The target was a phage tail assembly protein from Betaproteobacteria, or possibly one domain of it. Its binding site combined strands and loops near the N-terminus, where several valines lay among acidic residues, with a helical stretch further along the chain.

Target sequence: MITQVGVLPVGIEVDGVVHSEFELRPQLVRDSIEALKDERAVGNDSLFGLALLAQQLMKLGSLQKEQITLDLLLDAYDVDMSVLMEAAASLRERLKTFRGEASQPAQAAATTA

The starting design was a three-helix minibinder of 64 residues: SAEETRRALRAVVEGTEEYFDKMSEAQQAAALERKAWAERLLGMPDEEMMRSFEAYARRVLGLN

Predicted structure:
């Protein structure tokens, strides 16, 4: 599975700690289903898009995955969300040419970039 | 790609400069460190910059 790493210009502060570094995975059908569980995302394309990003974020600083929610992203500055959206778009473009696990070593290194 | 990585690093620098006055004190301190880091990488040739970016990402995100 390929991923996209990046850095938020401002970062999101939780309990005095700023979380700026992120890793996104490709969007799955499950992510859409999970995003729609938040009724605010129903009929609101902007909120739905943010809920999808929250599902795709594997890492954001040192936050636990359960802390990476739509509400967390709603507190971010727009420049940070622009960076996340661009990273998601870049990941989608890279996925078009990705040949699967045969091209990735079975290691913990960031060879998915 | 190196080009995409440079664009991301420039976004860090520009975003810090544009939004600095709107940041909390914690965000400001972190942003100055990230800006200094991004400026260092932007001053490197592509190969060195890519190695440094990948090493940073692995360390901070626990990717190995």
């Amino acid at each position: 599975m390929i991923t996209q790493v990046g850095v938020l210009p401002v970062g999101i502060e939780v309990d005095g700690v700023v979380h700026s570094e992120f890793e996104l995975r490709p969007q799955l059908v499950r992510d859409s289903i999970e995003a729609l569980k938040d009724e605010r995302a129903v009929g609101n394309d902007s909120l739905f898009g943010l809920a999808l990003l929250a599902q795709q974020l594997m890492k954001l600083g040192s936050l636990q995955k359960e802390q990476i929610t739509l509400d967390l992203l709603l507190d971010a500055y727009d420049v940070d969300m622009s960076v996340l959206m661009e990273a998601a778009a870049s990941l989608r473009e890279r996925l078009k040419t990705f040949r699967g696990e045969a091209s990735q070593p079975a290691q913990a290194a960031a060879t998915t970039a | 790609s190196a080009e995409e990585t440079r664009r991301a690093l420039r976004a860090v620098v520009e975003g810090t400069e544009e939004y600095f006055d709107k940041m909390s004190e914690a965000q400001q301190a972190a942003a100055l460190e990230r800006k200094a880091w991004a400026e260092r990488l932007l001053g490197m040739p592509d190969e060195e910059m890519m190695r440094s970016f990948e090493a940073y990402a692995r360390r901070v995100l626990g990717l190995n």

All structures were generated by a model, and the effects on binding were predicted by scoring those interfaces, not measured. Each design was built on and compared with the best so far, called the reference.

## Design 1: Ala57→Val

Ala57, in the binder's third helix, rested against target Val5. Replacing it with valine was predicted to be deleterious, and the starting design remained the reference. The model could not place the variant reliably, so no contacts were available to explain the result.

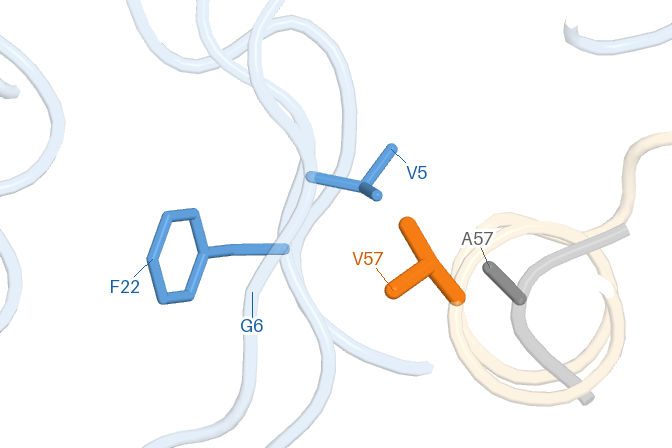
Ala57→Val laid onto the earlier design's pose, with the old side chain gray, the new one orange and target Val5, Gly6 and Phe22 blue. In every panel, a dashed line is a polar contact in that particular model; a bond that most other predictions lack is treated as absent in the text.

## Design 2: Thr16→Ile

Thr16, in the first helix, only grazed target Pro9. With isoleucine there, the modelled interaction got stronger, and this design became the reference. Ile16 packed against the proline, whose nonpolar ring probably suited a larger hydrocarbon side chain better than one bearing a hydroxyl. Contacts along the third helix also rearranged, with binder Tyr56 reaching target Val7.

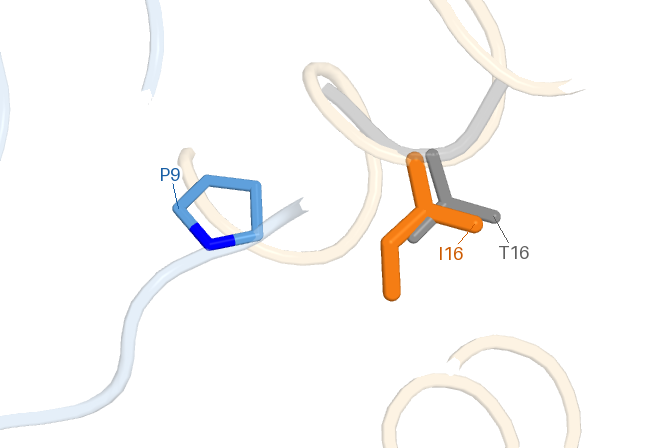
Thr16→Ile beside target Pro9.

## Design 3: Lys22→Glu

Lys22, at the end of the first helix, made a backbone hydrogen bond with target Tyr77. Reversing its charge was predicted to be neutral, and the reference was unchanged. The pose shifted, but Glu22 kept the bond, consistent with a contact that depended little on the side chain.

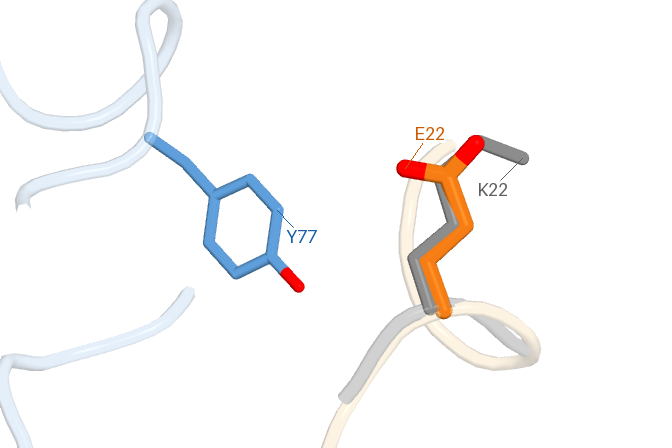
Lys22→Glu beside target Tyr77.

## Design 4: Ala8→Gly, Ala26→Met and Phe53→Asn

One substitution fell in each helix. In the reference, Ala8 and Phe53 had no lasting target contact, while Ala26 brushed target Glu13, Gly16 and Val18. The design was far inferior by the score and was dropped. Met26 added no contacts, Gly8 and Asn53 merely skimmed the target's C-terminal end, and binder Trp37 lost target Val7. Glycine in a helix and the loss of an aromatic ring may both have loosened the binder's fold.

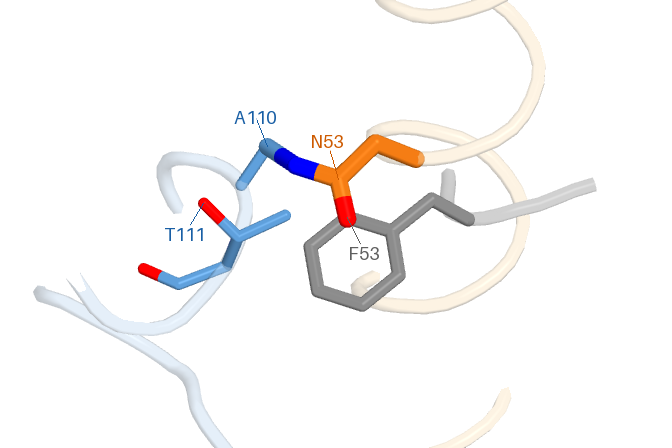
Phe53→Asn with target Ala110 and Thr111.

## Design 5: Arg59→Lys and Leu61→Phe

In the third helix, Arg59 had no stable partner on the target, and Leu61 lay against target Glu23 and Ala106. By the model, the double variant was less likely to bind, so it was set aside. Lys59 stayed unengaged, while Phe61 spread over target Val5, Glu21, Phe22, Glu23 and Lys59. Binder Phe53 gained target Val5, but Tyr56 lost target Val7. The ring's broader reach may have come at the expense of neighbouring packing.

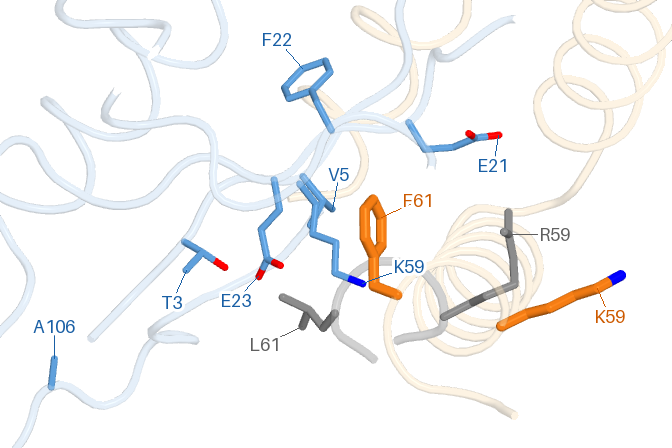
Leu61→Phe and Arg59→Lys with target residues including Val5, Glu21, Phe22, Glu23 and Lys59.

## Design 6: Val12→Phe and Ala57→Val

Val12, in the first helix, sat against target Val7, and Ala57 against target Val5. When both were enlarged, the modelled interaction got weaker, and neither substitution was kept. Phe12 covered target Val7, Leu8 and Pro9, and Val57 still met Val5. However, the pose moved, and binder Arg34 and Tyr56 both lost target Val7, suggesting that the added bulk displaced existing contacts.

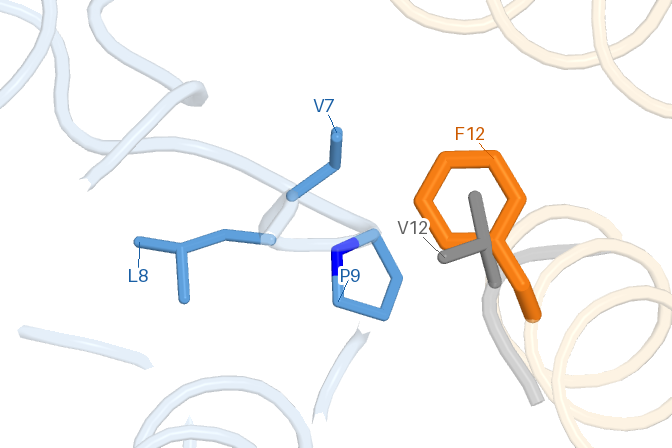
Val12→Phe with target Val7, Leu8 and Pro9.

## Design 7: Ala30→Arg

Ala30, in the second helix, packed against target Val18. Arginine here was inferior by the score and was not retained. It touched the same valine without finding a salt bridge, while the binder shifted and its Tyr56 left target Val7. A long, charged side chain was probably a poor match for this small nonpolar contact.

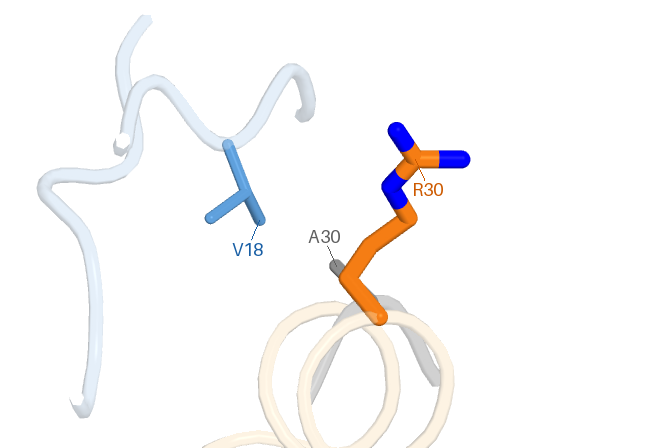
Ala30→Arg beside target Val18.

## Design 8: Ala11→Asn and Ile16→Met

Both first-helix positions touched target Pro9, Ala11 lightly and Ile16 closely. The pair of substitutions was predicted to be deleterious, leaving the reference in place. Asn11 made only glancing contact with target Pro9 and Glu86, and Met16 no longer sat firmly on the proline. Flexible methionine may have fitted less well, although asparagine's low helix propensity could also have contributed.

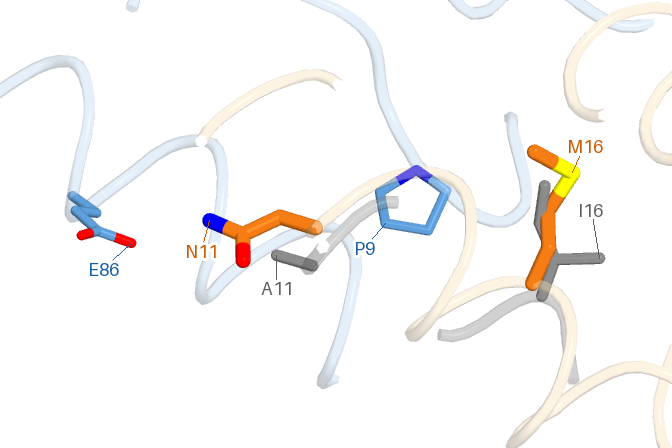
Ala11→Asn and Ile16→Met with target Pro9 and Glu86.

## Design 9: Arg34→Lys, Gly43→Ser and Ala57→Pro

Arg34, in the second helix, packed against target Val7 and Ser20 and hydrogen-bonded to Ser20 and the backbone of Leu8, Pro9 and Val10. Binder Gly43, later in that helix, had no regular contact, and Ala57 touched target Val5. This design was more likely to bind, by the model, and all three substitutions entered the reference.

Lys34 preserved the arginine's contacts, Ser43 stayed off the interface, and Pro57 reached target Val7 and Glu21 as well as Val5. In the shifted pose, binder Glu54 gained target Val5, and Leu61 moved from target Glu23 to Glu21 and Phe22. The third helix may have been seated better, but no single substitution could be credited.

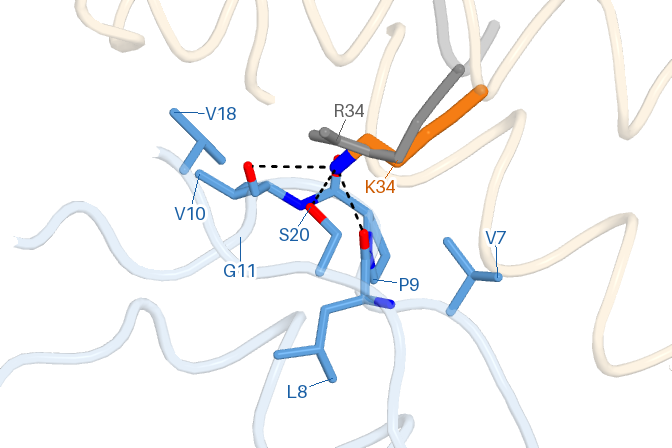
Arg34→Lys with target Val7 through Gly11, Val18 and Ser20.

## Design 10: Ser24→Arg

Ser24, in the loop between the first two helices, hydrogen-bonded to target Glu13. Arginine was predicted to be strongly deleterious and was rejected. No reliable pose emerged, despite the complementary charges, so the reason was uncertain. The turn may have had room only for a short hydrogen-bond donor.

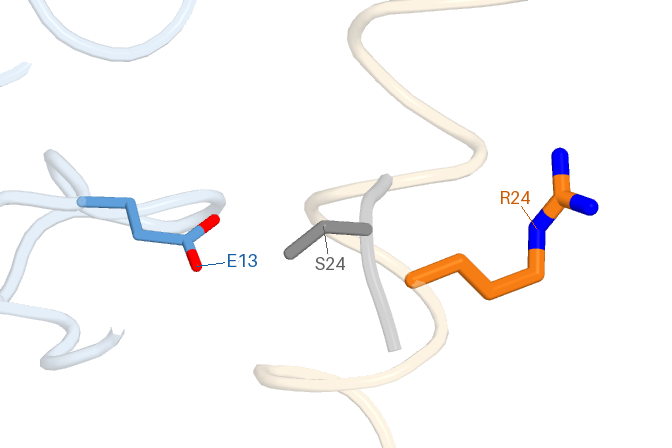
Ser24→Arg laid onto the earlier design's pose, beside target Glu13.

## Design 11: Met23→Ala, Glu54→Ile and Leu63→Met

The binder's loop residues Met23 and Leu63 lay against target Val10 and Glu23, respectively, and its third-helix Glu54 against target Val5. The modelled interaction got weaker, and the reference stood. Ala23 scarcely reached target Val10 and Tyr77, Ile54 met target Pro105 instead of Val5, and Met63 kept the leucine's contact. Binder Pro57 also lost target Val7 and Glu21. Thinner packing in both regions was a plausible cause.

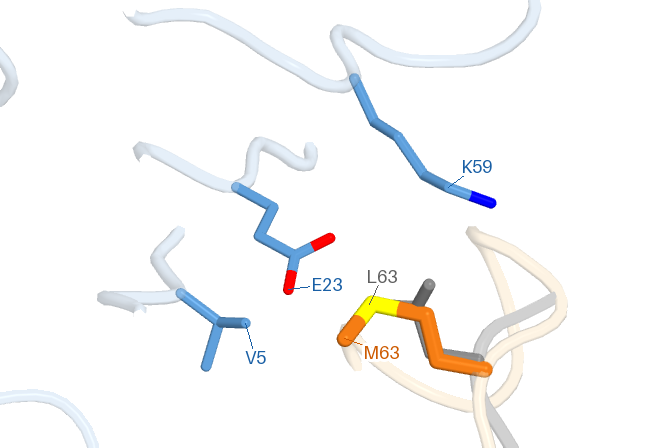
Leu63→Met with target Val5, Glu23 and Lys59.

## Design 12: Gln27→Glu, Glu54→Arg and Leu63→Met

Gln27, in the second helix, packed against target Val10 and Val18 and hydrogen-bonded to the backbone of Gly11. Binder Glu54 and Leu63 touched target Val5 and Glu23, respectively. By the model, the variant was much less likely to bind, and it was discarded. Glu27 kept target Val10 but lost Val18 and the hydrogen bond, while Arg54 and Met63 made no lasting contact. Glutamate lacks glutamine's amide donor and here lay near the like charge of target Glu13, which probably contributed.

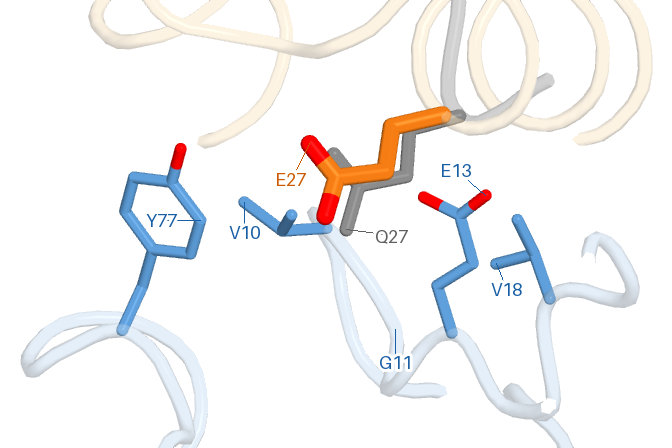
Gln27→Glu with target Val10, Gly11, Glu13, Val18 and Tyr77.

## Design 13: Gln27→Val

Here Gln27, with its contacts to target Val10, Gly11 and Val18, was replaced alone. The result was far inferior by the score, so glutamine stayed. Val27 packed against target Glu13 and Val18 but lost Val10 and the Gly11 bond, and binder Val12 took over from Ile16 at target Pro9. Since valine is uncharged, the loss pointed to a need for glutamine's reach and amide donor, beyond simply avoiding repulsion.

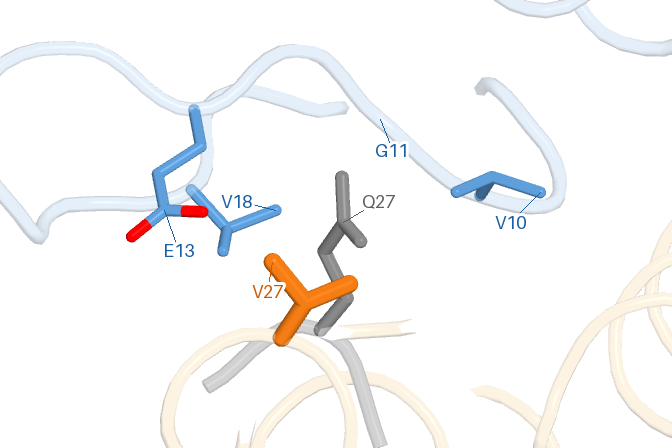
Gln27→Val with target Val10, Gly11, Glu13 and Val18.

## Design 14: Lys34→Arg and Leu61→Pro

Lys34 engaged target Val7 through Val10 and Ser20, while binder Leu61 covered target Glu21, Phe22, Lys59 and Gly61. The modelled interaction got much weaker, and the pair was dropped. Arg34 reproduced the lysine's contacts, but Pro61 held none of the leucine's. Binder Tyr56 also lost its hydrogen bond to target Glu21, and other third-helix packing fell away. Proline therefore seemed the likelier cause, although it was not tested alone.

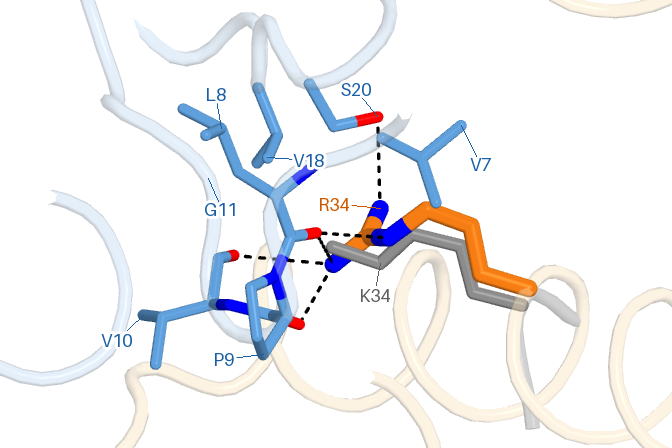
Lys34→Arg with target Val7 through Gly11, Val18 and Ser20.

## Design 15: Lys22→Glu and Met50→Ala

Lys22 still made its backbone hydrogen bond with target Tyr77, and Met50, in the third helix, had no consistent target contact. Together the substitutions were predicted to be beneficial, giving a new reference. Neither position changed its own contacts. Instead, binder Arg58 gained a hydrogen bond to target Thr3 and a salt bridge to Glu23, while binder Glu54 and Pro57 gave up some packing. Ala50 may have let the helix resettle, but Lys22→Glu had been tested alone only on an earlier reference, so their roles remained unresolved.

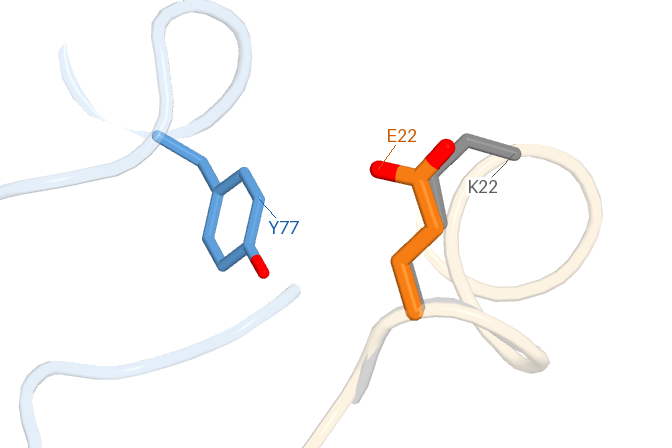
Lys22→Glu with target Tyr77.

## Design 16: Arg7→Gln, Val12→Phe and Arg58→Leu

Arg7, in the first helix, formed a salt bridge with target Glu86, and binder Val12 lightly touched target Val7 and Pro9. Arg58 engaged target Thr3, Val5 and Glu23. This combination was far inferior by the score and was not adopted. Phe12 packed against target Val7 and Pro9, but Gln7 disengaged and Leu58 only grazed target Val7. As the pose shifted, binder Trp37 and Tyr56 lost that valine too. The missing salt bridges and crowding by phenylalanine could each have mattered.

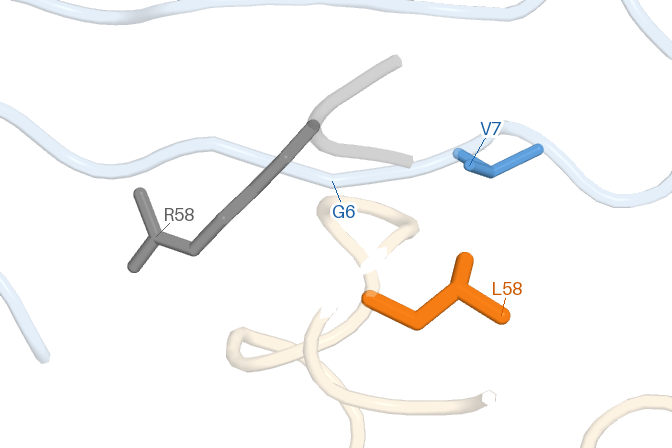
Arg58→Leu with target Gly6 and Val7, the old binder laid onto the new pose.

## Design 17: Glu54→Trp

In this reference, Glu54 made only faint contact with target Val5. Tryptophan left the design much less likely to bind, by the model, and was rejected. Trp54 did pack against the valine, but binder Arg58 lost target Thr3, Val5 and Glu23. The large ring apparently displaced a more valuable set of interactions.

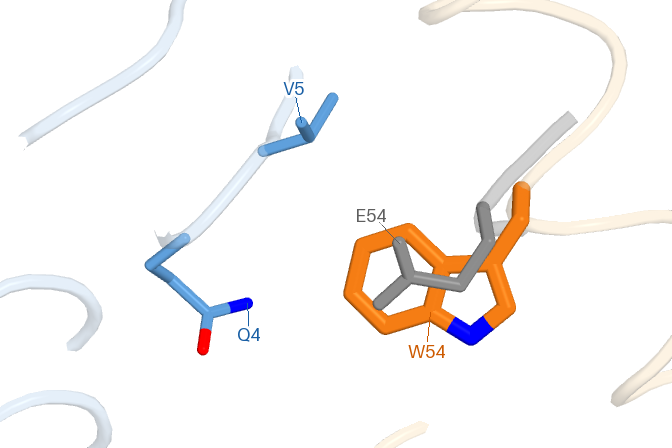
Glu54→Trp with target Gln4 and Val5.

## The resulting binder

Design 15 was the best overall, far superior to the start by the score and with a confidently predicted interface. It carried Thr16→Ile, Lys22→Glu, Arg34→Lys, Gly43→Ser, Met50→Ala and Ala57→Pro.

Its sequence: SAEETRRALRAVVEGIEEYFDEMSEAQQAAALEKKAWAERLLSMPDEEMARSFEAYPRRVLGLN

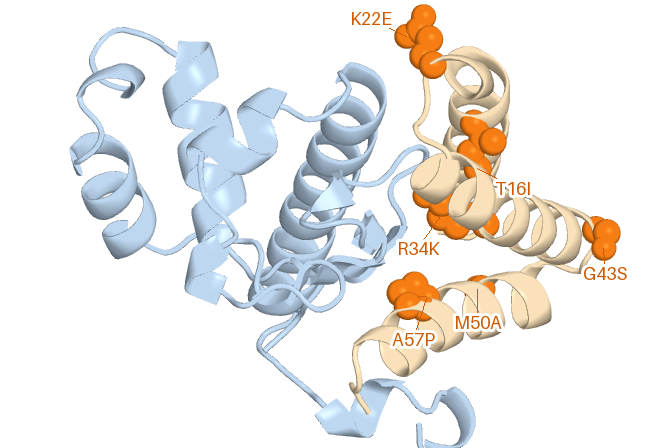
The whole final complex, with the target pale blue, the binder pale orange and side chains that differ from the start as orange spheres.

The predictions favored a binder that met the target's Leu8–Gly11 loop with both hydrogen bonds and nonpolar packing. Binder Gln27 and a lysine or arginine at position 34 bonded to its backbone, while Ile16, Tyr19 and Met23 covered target Pro9 and Val10. Single substitutions supported isoleucine at 16, glutamine at 27, and small residues over arginine at 24 and 30, where serine met target Glu13 and alanine met Val18.

Along the target's strands, the favored arrangement used binder Trp37, Tyr56, Pro57 and Leu61 for packing. Binder Arg58 paired with target Glu23, and Arg7 with the target's helical Glu86, though none of these residues was tested in isolation. The predictions disfavored designs with an acid at 27, proline at 61, valine at 57, or large aromatic rings at 12, 54 or 61, where added packing repeatedly came with lost contacts nearby.